# Designing a nanobody against Cas2, one edit at a time

The target is the CRISPR-associated endonuclease Cas2 from *Halomonas*, and the binder is a nanobody, numbered here sequentially from its first residue.

Target sequence: MAVTGVNWLVCYDIRDSRRLRRVHRCCRHWGMPLQRSVFACALKAEDLGVMIEELRSLMDEGEDDVRLYPIEDLANAIIQGTTRLPLMVESLIRMQQQGIVDDDREPEG

Starting nanobody: QVQLVESGGGLVQPGRSLRLSCAASGYLSDYFRAAWYRQAPGKQRELVASILDSGKAFYADSVKGRFTISRDNGKNTVYLQMNSLKPEDTAVYYCNVGRIDYWGQGTQVTVSS

Co-folded model of the target and the binder:
């Protein structure tokens, strides 16, 4: 798999439901979901900087945790457990071709 | 579902300015994030600028200081003011509001002598 940018795992633990929804929607603009609160992003260094600043503005640094880990690529991932990860591989292909439909509106109360 | 119509592109000389508009069919105020992306021939789509409902804006390094994103909820429109255009800014520009997978036709910006 040829990628023009560095692969990143973006993992988060957000304590507030409104902030969690916003962080999740933000990550959907940047990458592909792998599992709950974990995204894979293929990003140029410039894009990584913008993503970091967006995430920082959406989180509460006193309560929340956002971590970004560089990884080699997804082609060599070891997948164990439920069928969800195999579906994620197929979903990533589908998302690249068609995208995932998601509502980015603020939740109402 | 929101419908998006980009406009304002064109052919311009380096150093000139353009203002892109993105008209949304729904209420722009319902969306916490709006953004402009661009895709040059043979390249991946990349973020140019984004703006949150708070008014806070973020820019790719290649456009900082030259481009300004804004949103006008009253006019239901997202704007991208592009100053000091360079040939490397040549691309189709797309706006995105709400759904990550929903894209309009885009508007072509060509910067050439």
């Amino acid at each position: 798999m040829a990628v023009t940018g560095v692969n990143w795992l973006v993992c988060y633990d957000i304590r507030d439901s409104r902030r969690l929804r916003r962080v999740h929607r933000c990550c959907r603009h940047w990458g592909m979901p792998l599992q709950r609160s974990v995204f894979a992003c293929a990003l140029k260094a410039e894009d990584l900087g913008v993503m970091i600043e967006e995430l920082r503005s959406l989180m509460d640094e006193g309560e929340d945790d956002v971590r970004l880990y560089p990884i080699e690529d997804l082609a060599n991932a070891i997948i164990q457990g439920t069928t969800r990860l195999p579906l994620m591989v197929e979903s990533l292909i589908r998302m690249q071709q068609q995208g995932i439909v998601d509502d980015d509106r603020e939740p109402e109360g | 579902q929101v419908q998006l119509v980009e406009s304002g592109g064109g052919l311009v000389q380096p150093g000139r300015s353009l203002r892109l508009s993105c008209a949304a069919s729904g209420y722009l105020s319902d969306y916490f994030r709006a953004a402009w992306y661009r895709q040059a021939p043979g390249k991946q789509r990349e973020l140019v600028a984004s703006i949150l409902d708070s008014g806070k804006a973020f820019y790719a390094d290649s456009v900082k200081g030259r481009f300004t994103i804004s949103r006008d909820n009253g006019k239901n429109t997202v704007y991208l003011q592009m100053n000091s255009l360079k040939p490397e800014d040549t691309a189709v520009y797309y706006c995105n509001v709400g759904r990550i997978d929903y894209w309009g036709q885009g508007t072509q910006v060509t910067v050439s002598s």

Every structure and every verdict below comes from a model's computed view of the interface; nothing here was measured in a lab.

## Arg33 and the second loop

The first step is Arg33Lys, in CDR1. The calculation rates it level with the starting design, so the start remains the best design so far. Arg33 hydrogen-bonds to the target's His29, packs against it, and forms a salt bridge with the target's Glu54. Lys33 keeps the packing and the salt bridge but loses the hydrogen bond, while the pose shifts and the binder's Arg99 comes near the target's Arg28, a like charge. Lysine preserves the positive charge, which probably explains why so much of the contact survives.

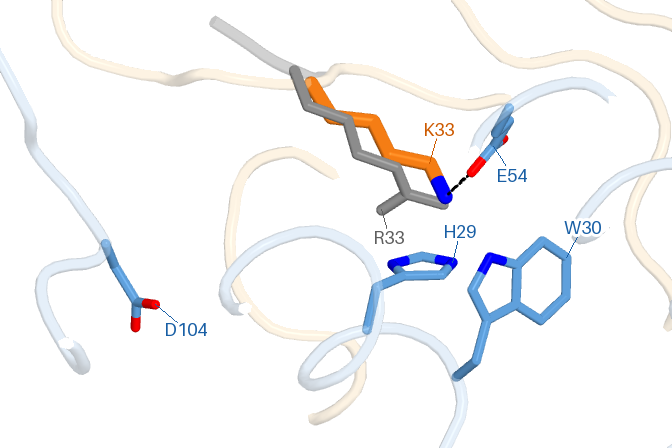
Arg33Lys, with the old side chain in gray, the new one in orange, and the target's His29, Trp30, Glu54 and Asp104 in blue. The close-ups each come from a single predicted structure, whose polar contacts are dashed; only those that persist from model to model count as bonds in the text.

Next comes Lys56Asn, in CDR2. It outperforms the start in silico and is carried forward. Lys56 lies against the target's Ser57, and the shorter Asn56 has only a glancing contact there. Elsewhere, the backbone of the binder's Gly98 gains a hydrogen bond to the target's His29, while the binder's Tyr31 no longer packs on the target's Arg105. With one contact gained and others weakened or lost, the contacts do not clearly account for the improvement. They do suggest that the lysine's packing on Ser57 was not essential.

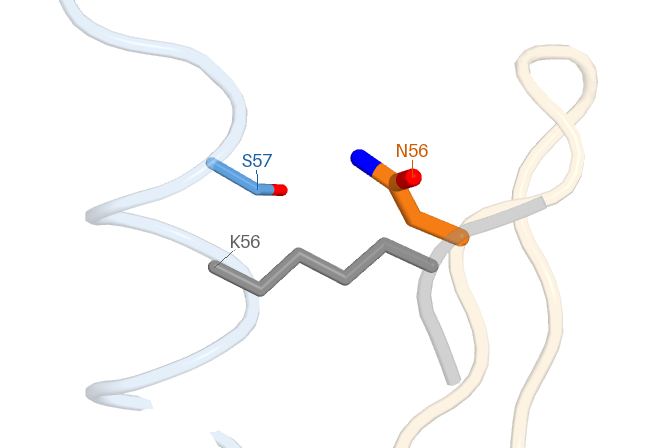
Lys56Asn beside the target's Ser57.

The third step, Asp53Asn, is also in CDR2, and it is disfavored by the calculation. Asp53 forms a salt bridge with the target's Arg22. Asn53 has no steady contact with the target at all. The two side chains are similar in size, but asparagine is neutral, so the lost charge is the likely reason. Asp53 stays.

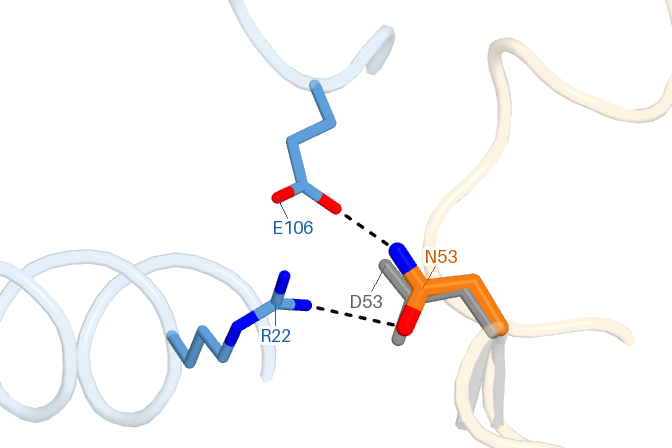
Asp53Asn, with the old binder laid onto the new pose and the target's Arg22 and Glu106 shown.

## The third loop meets the first

Attention moves to CDR3 with Ile100Pro. This edit is favored by the calculation over the best design so far, and it joins Lys56Asn in the design carried forward. The binder's Ile100 makes no steady contact with the target, whereas Pro100 packs on the target's Arg28 and His29. The gain plausibly comes from this new contact, perhaps helped by proline's restricted backbone.

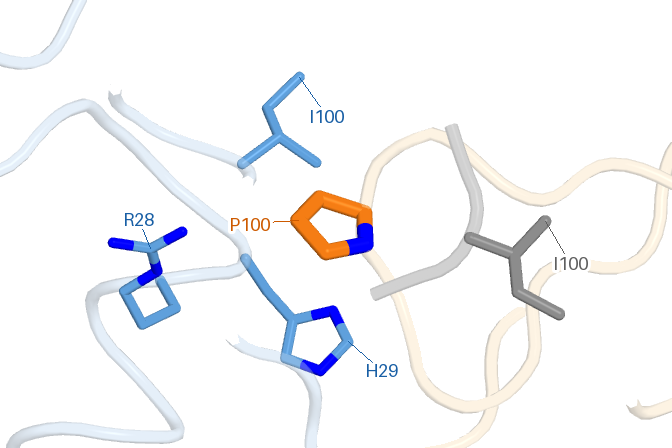
Ile100Pro, with the old binder laid onto the new pose and the target's Arg28, His29 and Ile100 shown.

Phe32Asp returns to CDR1, and it underperforms in silico. In the best design so far, Phe32 packs on five target residues: Arg22, Arg25, Cys26, Leu58 and Asp104. Asp32 keeps only Arg25. Three other contacts go too: the binder's Arg33 loses its hydrogen bond to the target's His29, the binder's Glu46 its salt bridge with the target's Lys44, and the binder's Ala60 its packing on the target's Glu46. A negative charge near two arginines might sound attractive, but no salt bridge appears. The small, charged side chain probably cannot replace the broad aromatic packing, so Phe32 is kept.

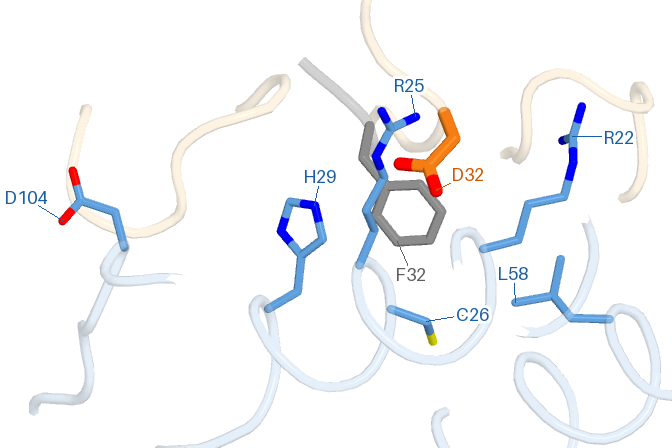
Phe32Asp among the target's Arg22, Arg25, Cys26, His29, Leu58 and Asp104.

## The second loop against the acidic helix

Phe58Tyr, in CDR2, adds a single hydroxyl to an aromatic ring. The calculation ranks it below the best design so far. Phe58 packs on the target's Glu53, Glu54 and Ser57; Tyr58 retains only Glu53. The pose shifts, and there are gains: the binder's Arg33 packs on the target's Trp30, Leu52 packs on Glu54, and Asp53 forms a salt bridge with Arg25. Against these, the binder's Glu46 loses its salt bridge with the target's Lys44, Leu47 its packing on Trp30, and Ala60 its packing on Glu46. The added polar group may fit less well where the phenylalanine ring had settled. Phe58 remains.

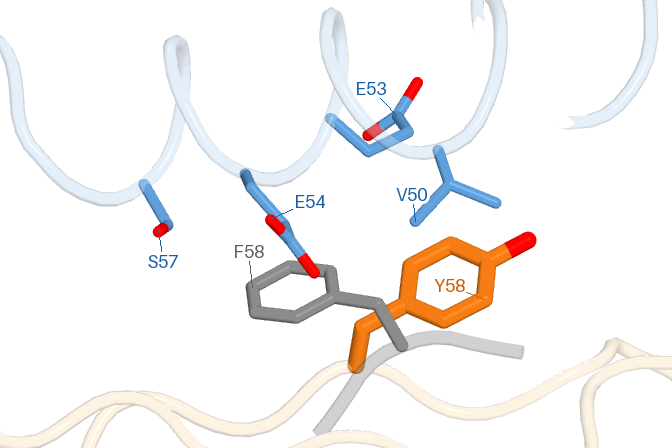
Phe58Tyr near the target's Val50, Glu53, Glu54 and Ser57.

At the neighboring CDR2 position, Ser50Asn underperforms in silico. Ser50 hydrogen-bonds to the target's Glu54, and so does Asn50, so the loss of that bond cannot be the cause. Instead the pose shifts. The backbone of the binder's Asp30 gains a hydrogen bond to the target's Arg25, Phe32 packs on His29, and Arg33 packs on Trp30. Meanwhile Arg33 loses its hydrogen bond to His29, and the binder's Glu46 moves away from both the target's Lys44, its salt-bridge partner, and the target's Glu46, a like charge. Asparagine is larger than serine, and that extra bulk may be what disturbs the fit. Ser50 stays.

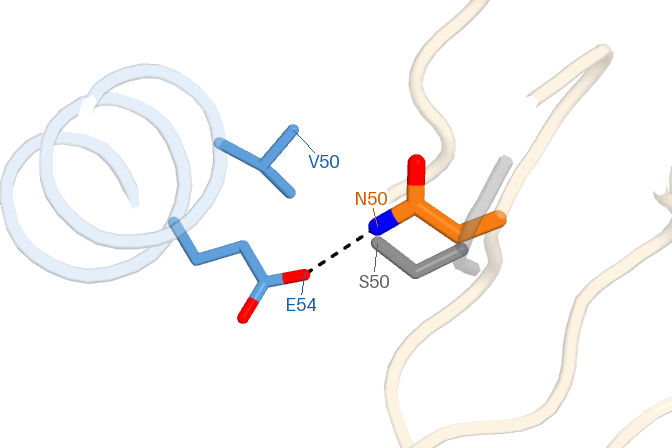
Ser50Asn beside the target's Val50 and Glu54.

## The third loop, and Phe32 again

Asp101Glu lengthens an acidic CDR3 side chain by one carbon unit. It comes out even with the best design so far and is not carried forward. Asp101 packs on the target's Ile100, while Glu101 only grazes the target's Arg28. Although the charge is the same and a basic residue is nearby, no salt bridge is reported, which fits the absence of any predicted advantage.

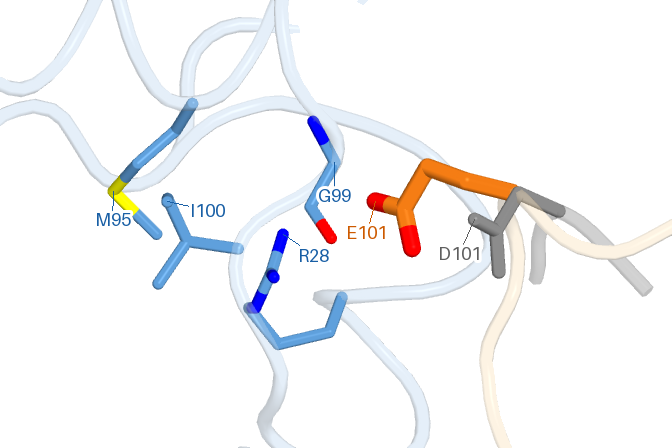
Asp101Glu with the target's Arg28, Met95, Gly99 and Ile100.

Pro100Leu revisits the proline brought in earlier, and the calculation disfavors it. Leu100 still packs on the target's His29 but no longer on Arg28, and its backbone forms a hydrogen bond with the backbone of the target's Ile100. Farther away, the binder's Ala60 stops packing on the target's Glu46, and the backbones of Asp61 and Ser62 lose their hydrogen bonds to that same residue. Leucine is also nonpolar, so greasiness alone does not seem to be enough here; proline's compact, constrained shape may matter. Pro100 stays.

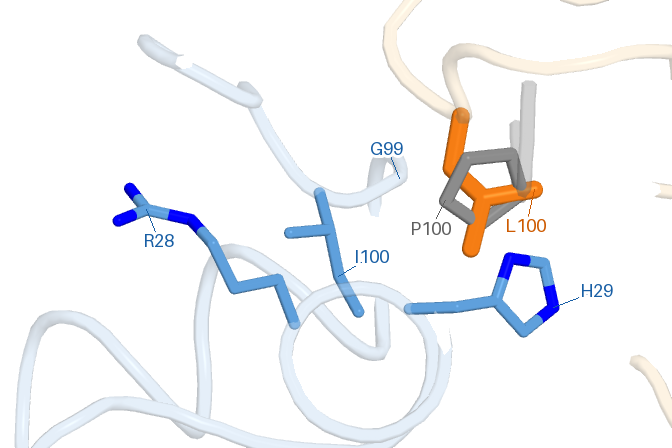
Pro100Leu with the target's Arg28, His29, Gly99 and Ile100.

Phe32Trp tests a larger aromatic in CDR1. It underperforms the best design so far in silico. Trp32 packs on the target's Arg25 and Cys26 but gives up Arg22, Leu58 and Asp104. Three hydrogen bonds appear elsewhere: the binder's Tyr37 to the target's His29, Ser62 to Glu46, and the side chain of Arg99 to the backbone of Arg28. Pro100 loses its packing on His29. Tryptophan's extra size probably suits this site less well than phenylalanine, which is retained.

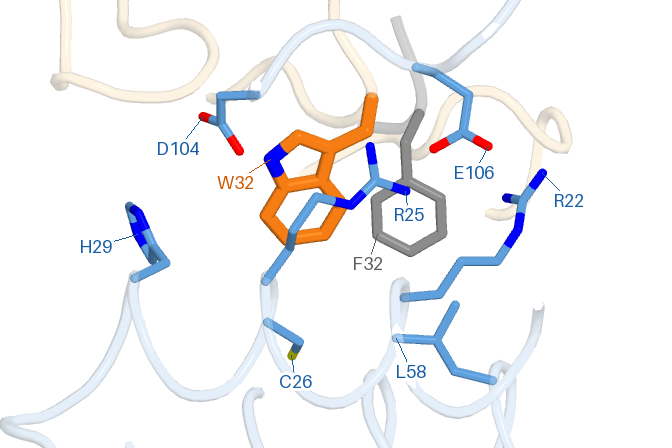
Phe32Trp among the target's Arg22, Arg25, Cys26, His29, Leu58, Asp104 and Glu106.

## The first loop under harsher tests

Arg33Gln replaces the CDR1 arginine with a neutral polar residue. The result is far worse than the best design so far. The model no longer settles on a credible arrangement of the two proteins, so the new contacts cannot be read. What is removed is a positive charge that pairs with the target's Glu54, and that loss is a reasonable suspect. Arg33 is kept.

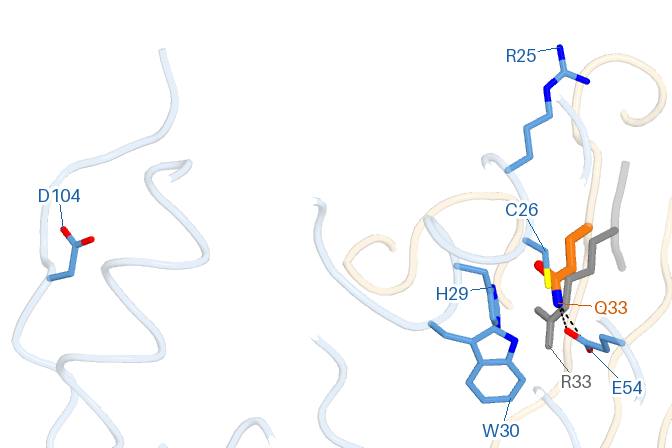
Arg33Gln with the target's Arg25, Cys26, His29, Trp30, Glu54 and Asp104.

Phe32His also fares far worse in the calculation. Once more, the predicted complex is too uncertain for its contacts to be interpreted. Histidine is aromatic but smaller and more polar than phenylalanine, and may therefore be a poor substitute for its packing on the target's Arg22, Arg25, Cys26, Leu58 and Asp104. Phe32 stays in place.

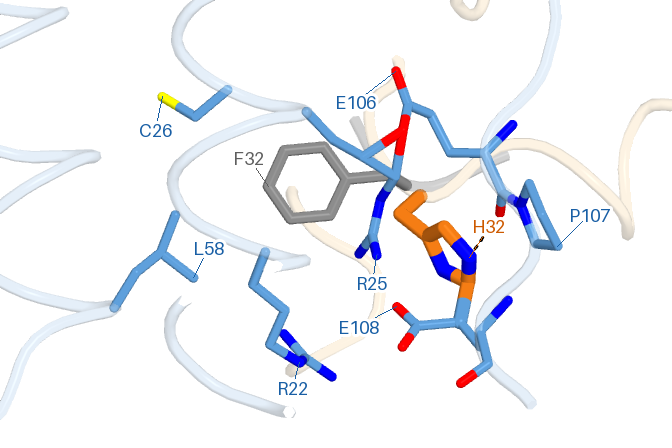
Phe32His with the target's Arg22, Arg25, Cys26, Leu58, Glu106, Pro107 and Glu108.

Arg33Gly strips the side chain away entirely. The calculation puts it on a par with the best design so far, which stands unchanged. But the nanobody now sits in a different pose, where Gly33 lightly touches the target's Met88. The contacts with His29 and Glu54 are gone. This tie therefore does not show that Arg33 is dispensable at the original site, because the two designs are not using the same interface.

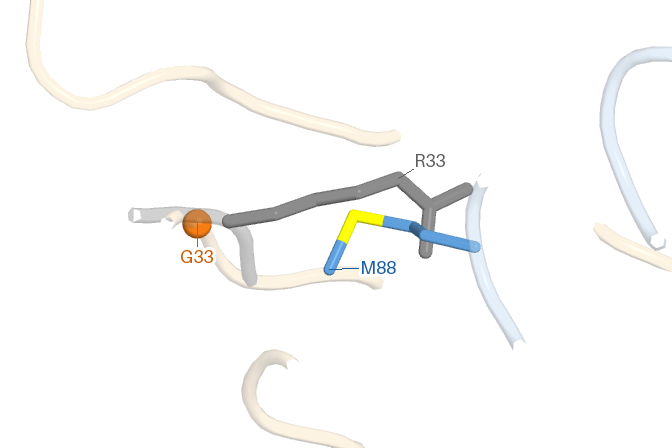
Arg33Gly, with the old binder laid onto the new pose and the target's Met88 shown.

## CDR3 and the edges of CDR1

Arg99Ala trims a long basic side chain in CDR3. It neither outperforms nor underperforms the best design so far, so Arg99 remains. Arg99 only brushes the target's His29; Ala99 has similarly slight contact with Arg25, Arg28 and His29. The binder's Pro100 loses its packing on His29. Since Arg99 contributes little visible contact, it is unsurprising that removing it costs little in the prediction.

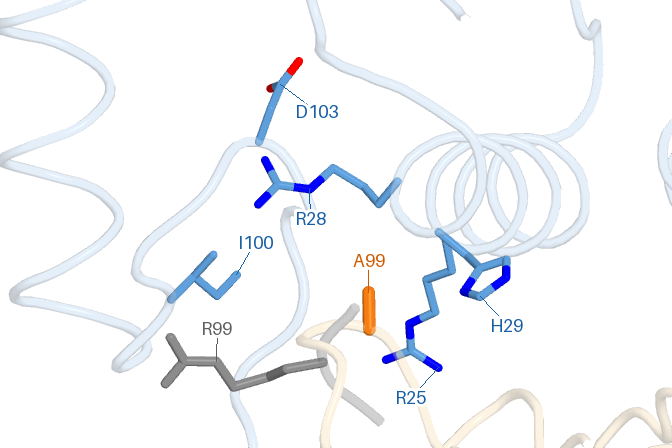
Arg99Ala near the target's Arg25, Arg28, His29, Ile100 and Asp103.

Arg33Lys now returns, this time alongside Asn56 and Pro100. Here it is disfavored by the calculation. Lys33 keeps the hydrogen bond to the target's His29, the packing on it and the salt bridge with Glu54, and even adds packing on Glu54. The listed contacts do not explain the decline. The same edit drew level in the starting design, so its predicted value depends on its surroundings. Arg33 stays.

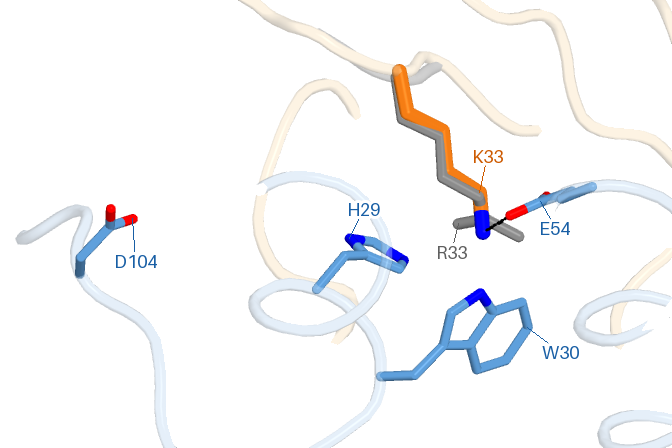
Arg33Lys in the later design, with the target's His29, Trp30, Glu54 and Asp104.

Asp30Ile, at the edge of CDR1, makes no clear difference in the calculation and is not adopted. Asp30 barely reaches the target's Asp104 and Arg105, and Ile30 has no steady contact. The salt bridge between the binder's Glu46 and the target's Lys44 also disappears. The weak starting contact fits the flat result.

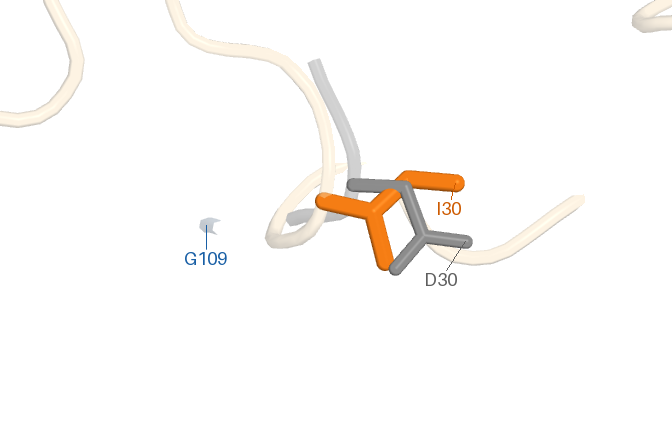
Asp30Ile with the target's Gly109.

Leu28Ile, also in CDR1, swaps one branched nonpolar residue for another. It outperforms the best design so far in silico and is carried forward with Asn56 and Pro100. Neither Leu28 nor Ile28 makes steady contact with the target, and no other contact change is reported. The interface offers no explanation for this gain.

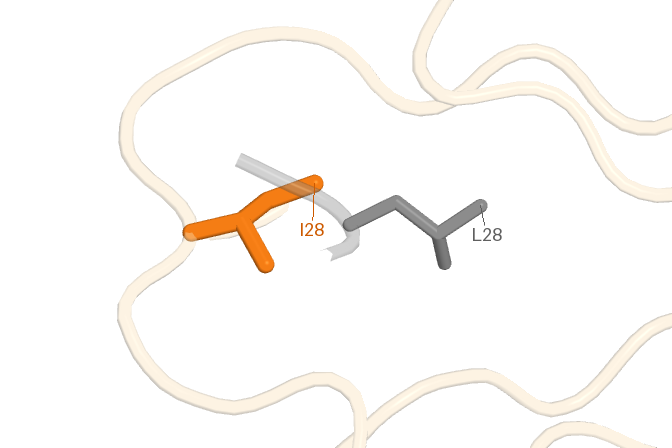
Leu28Ile, with the old binder laid onto the new pose and no target residue close enough to be drawn.

Arg99Pro places a second proline beside Pro100. It is favored by the calculation and becomes part of the best design so far. Arg99 barely meets the target's His29, whereas Pro99 packs on Arg25 and Arg28. As the pose shifts, the binder's Tyr37 packs on and hydrogen-bonds to His29, and Asp101 also hydrogen-bonds to it. In exchange, the backbone of Gly98 loses its hydrogen bond to His29, and Pro100 its packing there. Alanine at position 99 brought no gain, so removing the arginine is probably not enough; the proline's added contact may help.

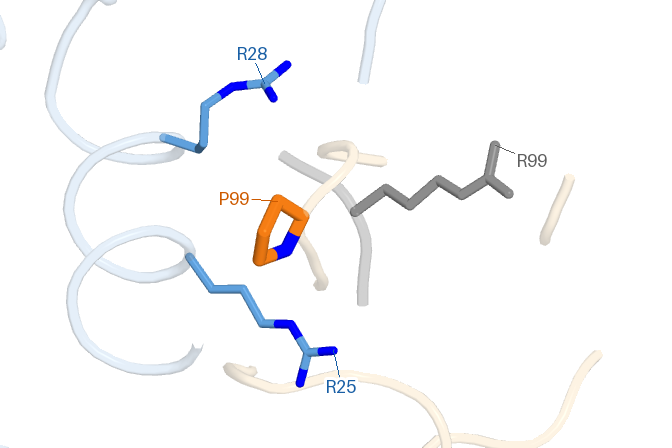
Arg99Pro beside the target's Arg25 and Arg28.

## The finished interface

The overall best design carries Leu28Ile, Lys56Asn, Arg99Pro and Ile100Pro. It ranks far better than the start in the calculation, although its interface is predicted with only moderate confidence.

Final nanobody: QVQLVESGGGLVQPGRSLRLSCAASGYISDYFRAAWYRQAPGKQRELVASILDSGNAFYADSVKGRFTISRDNGKNTVYLQMNSLKPEDTAVYYCNVGPPDYWGQGTQVTVSS

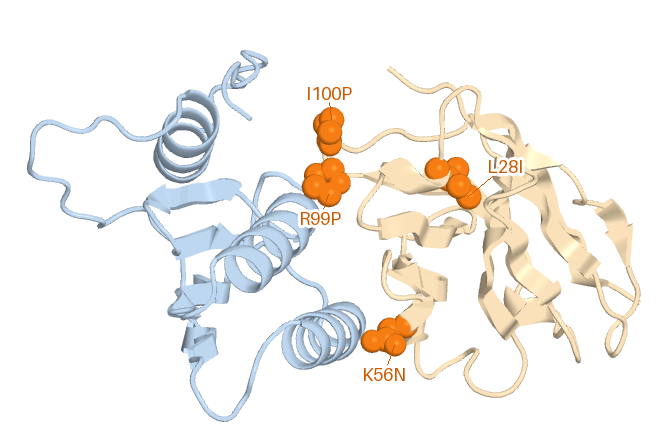
The whole final complex, with the target in pale blue, the nanobody in pale orange, and the side chains that differ from the start as orange spheres.

## What this target wants from a binder

The predictions favor a binder that matches the mixed character of this helical surface. At position 32, they favor phenylalanine, packed on the target's Arg22, Arg25, Cys26 and Leu58; aspartate, histidine and tryptophan all do worse. At position 58, phenylalanine against Glu53, Glu54 and Ser57 is preferred to tyrosine.

Charge matters at two places. Asp53 pairs with the target's Arg22, and its neutral counterpart does worse. Arg33 pairs with Glu54 and meets His29. Lysine can preserve much of that contact, but its predicted standing varies with the background, and neutral glutamine fares far worse. Glycine's tie comes from another pose, so it is no guide to this site.

Small residues suit some positions: Ser50 can hydrogen-bond to Glu54, and the larger asparagine offers no predicted benefit. In CDR3, prolines at 99 and 100 are favored, though Pro99 arrived with a shifted pose that also changed the contacts around His29. Asn56 and Ile28 are worth keeping on the strength of the predictions, but their contacts do not say why.

The main things to avoid are losing the charges at 33 and 53, replacing Phe32, and assuming that a retained contact guarantees an equally good design.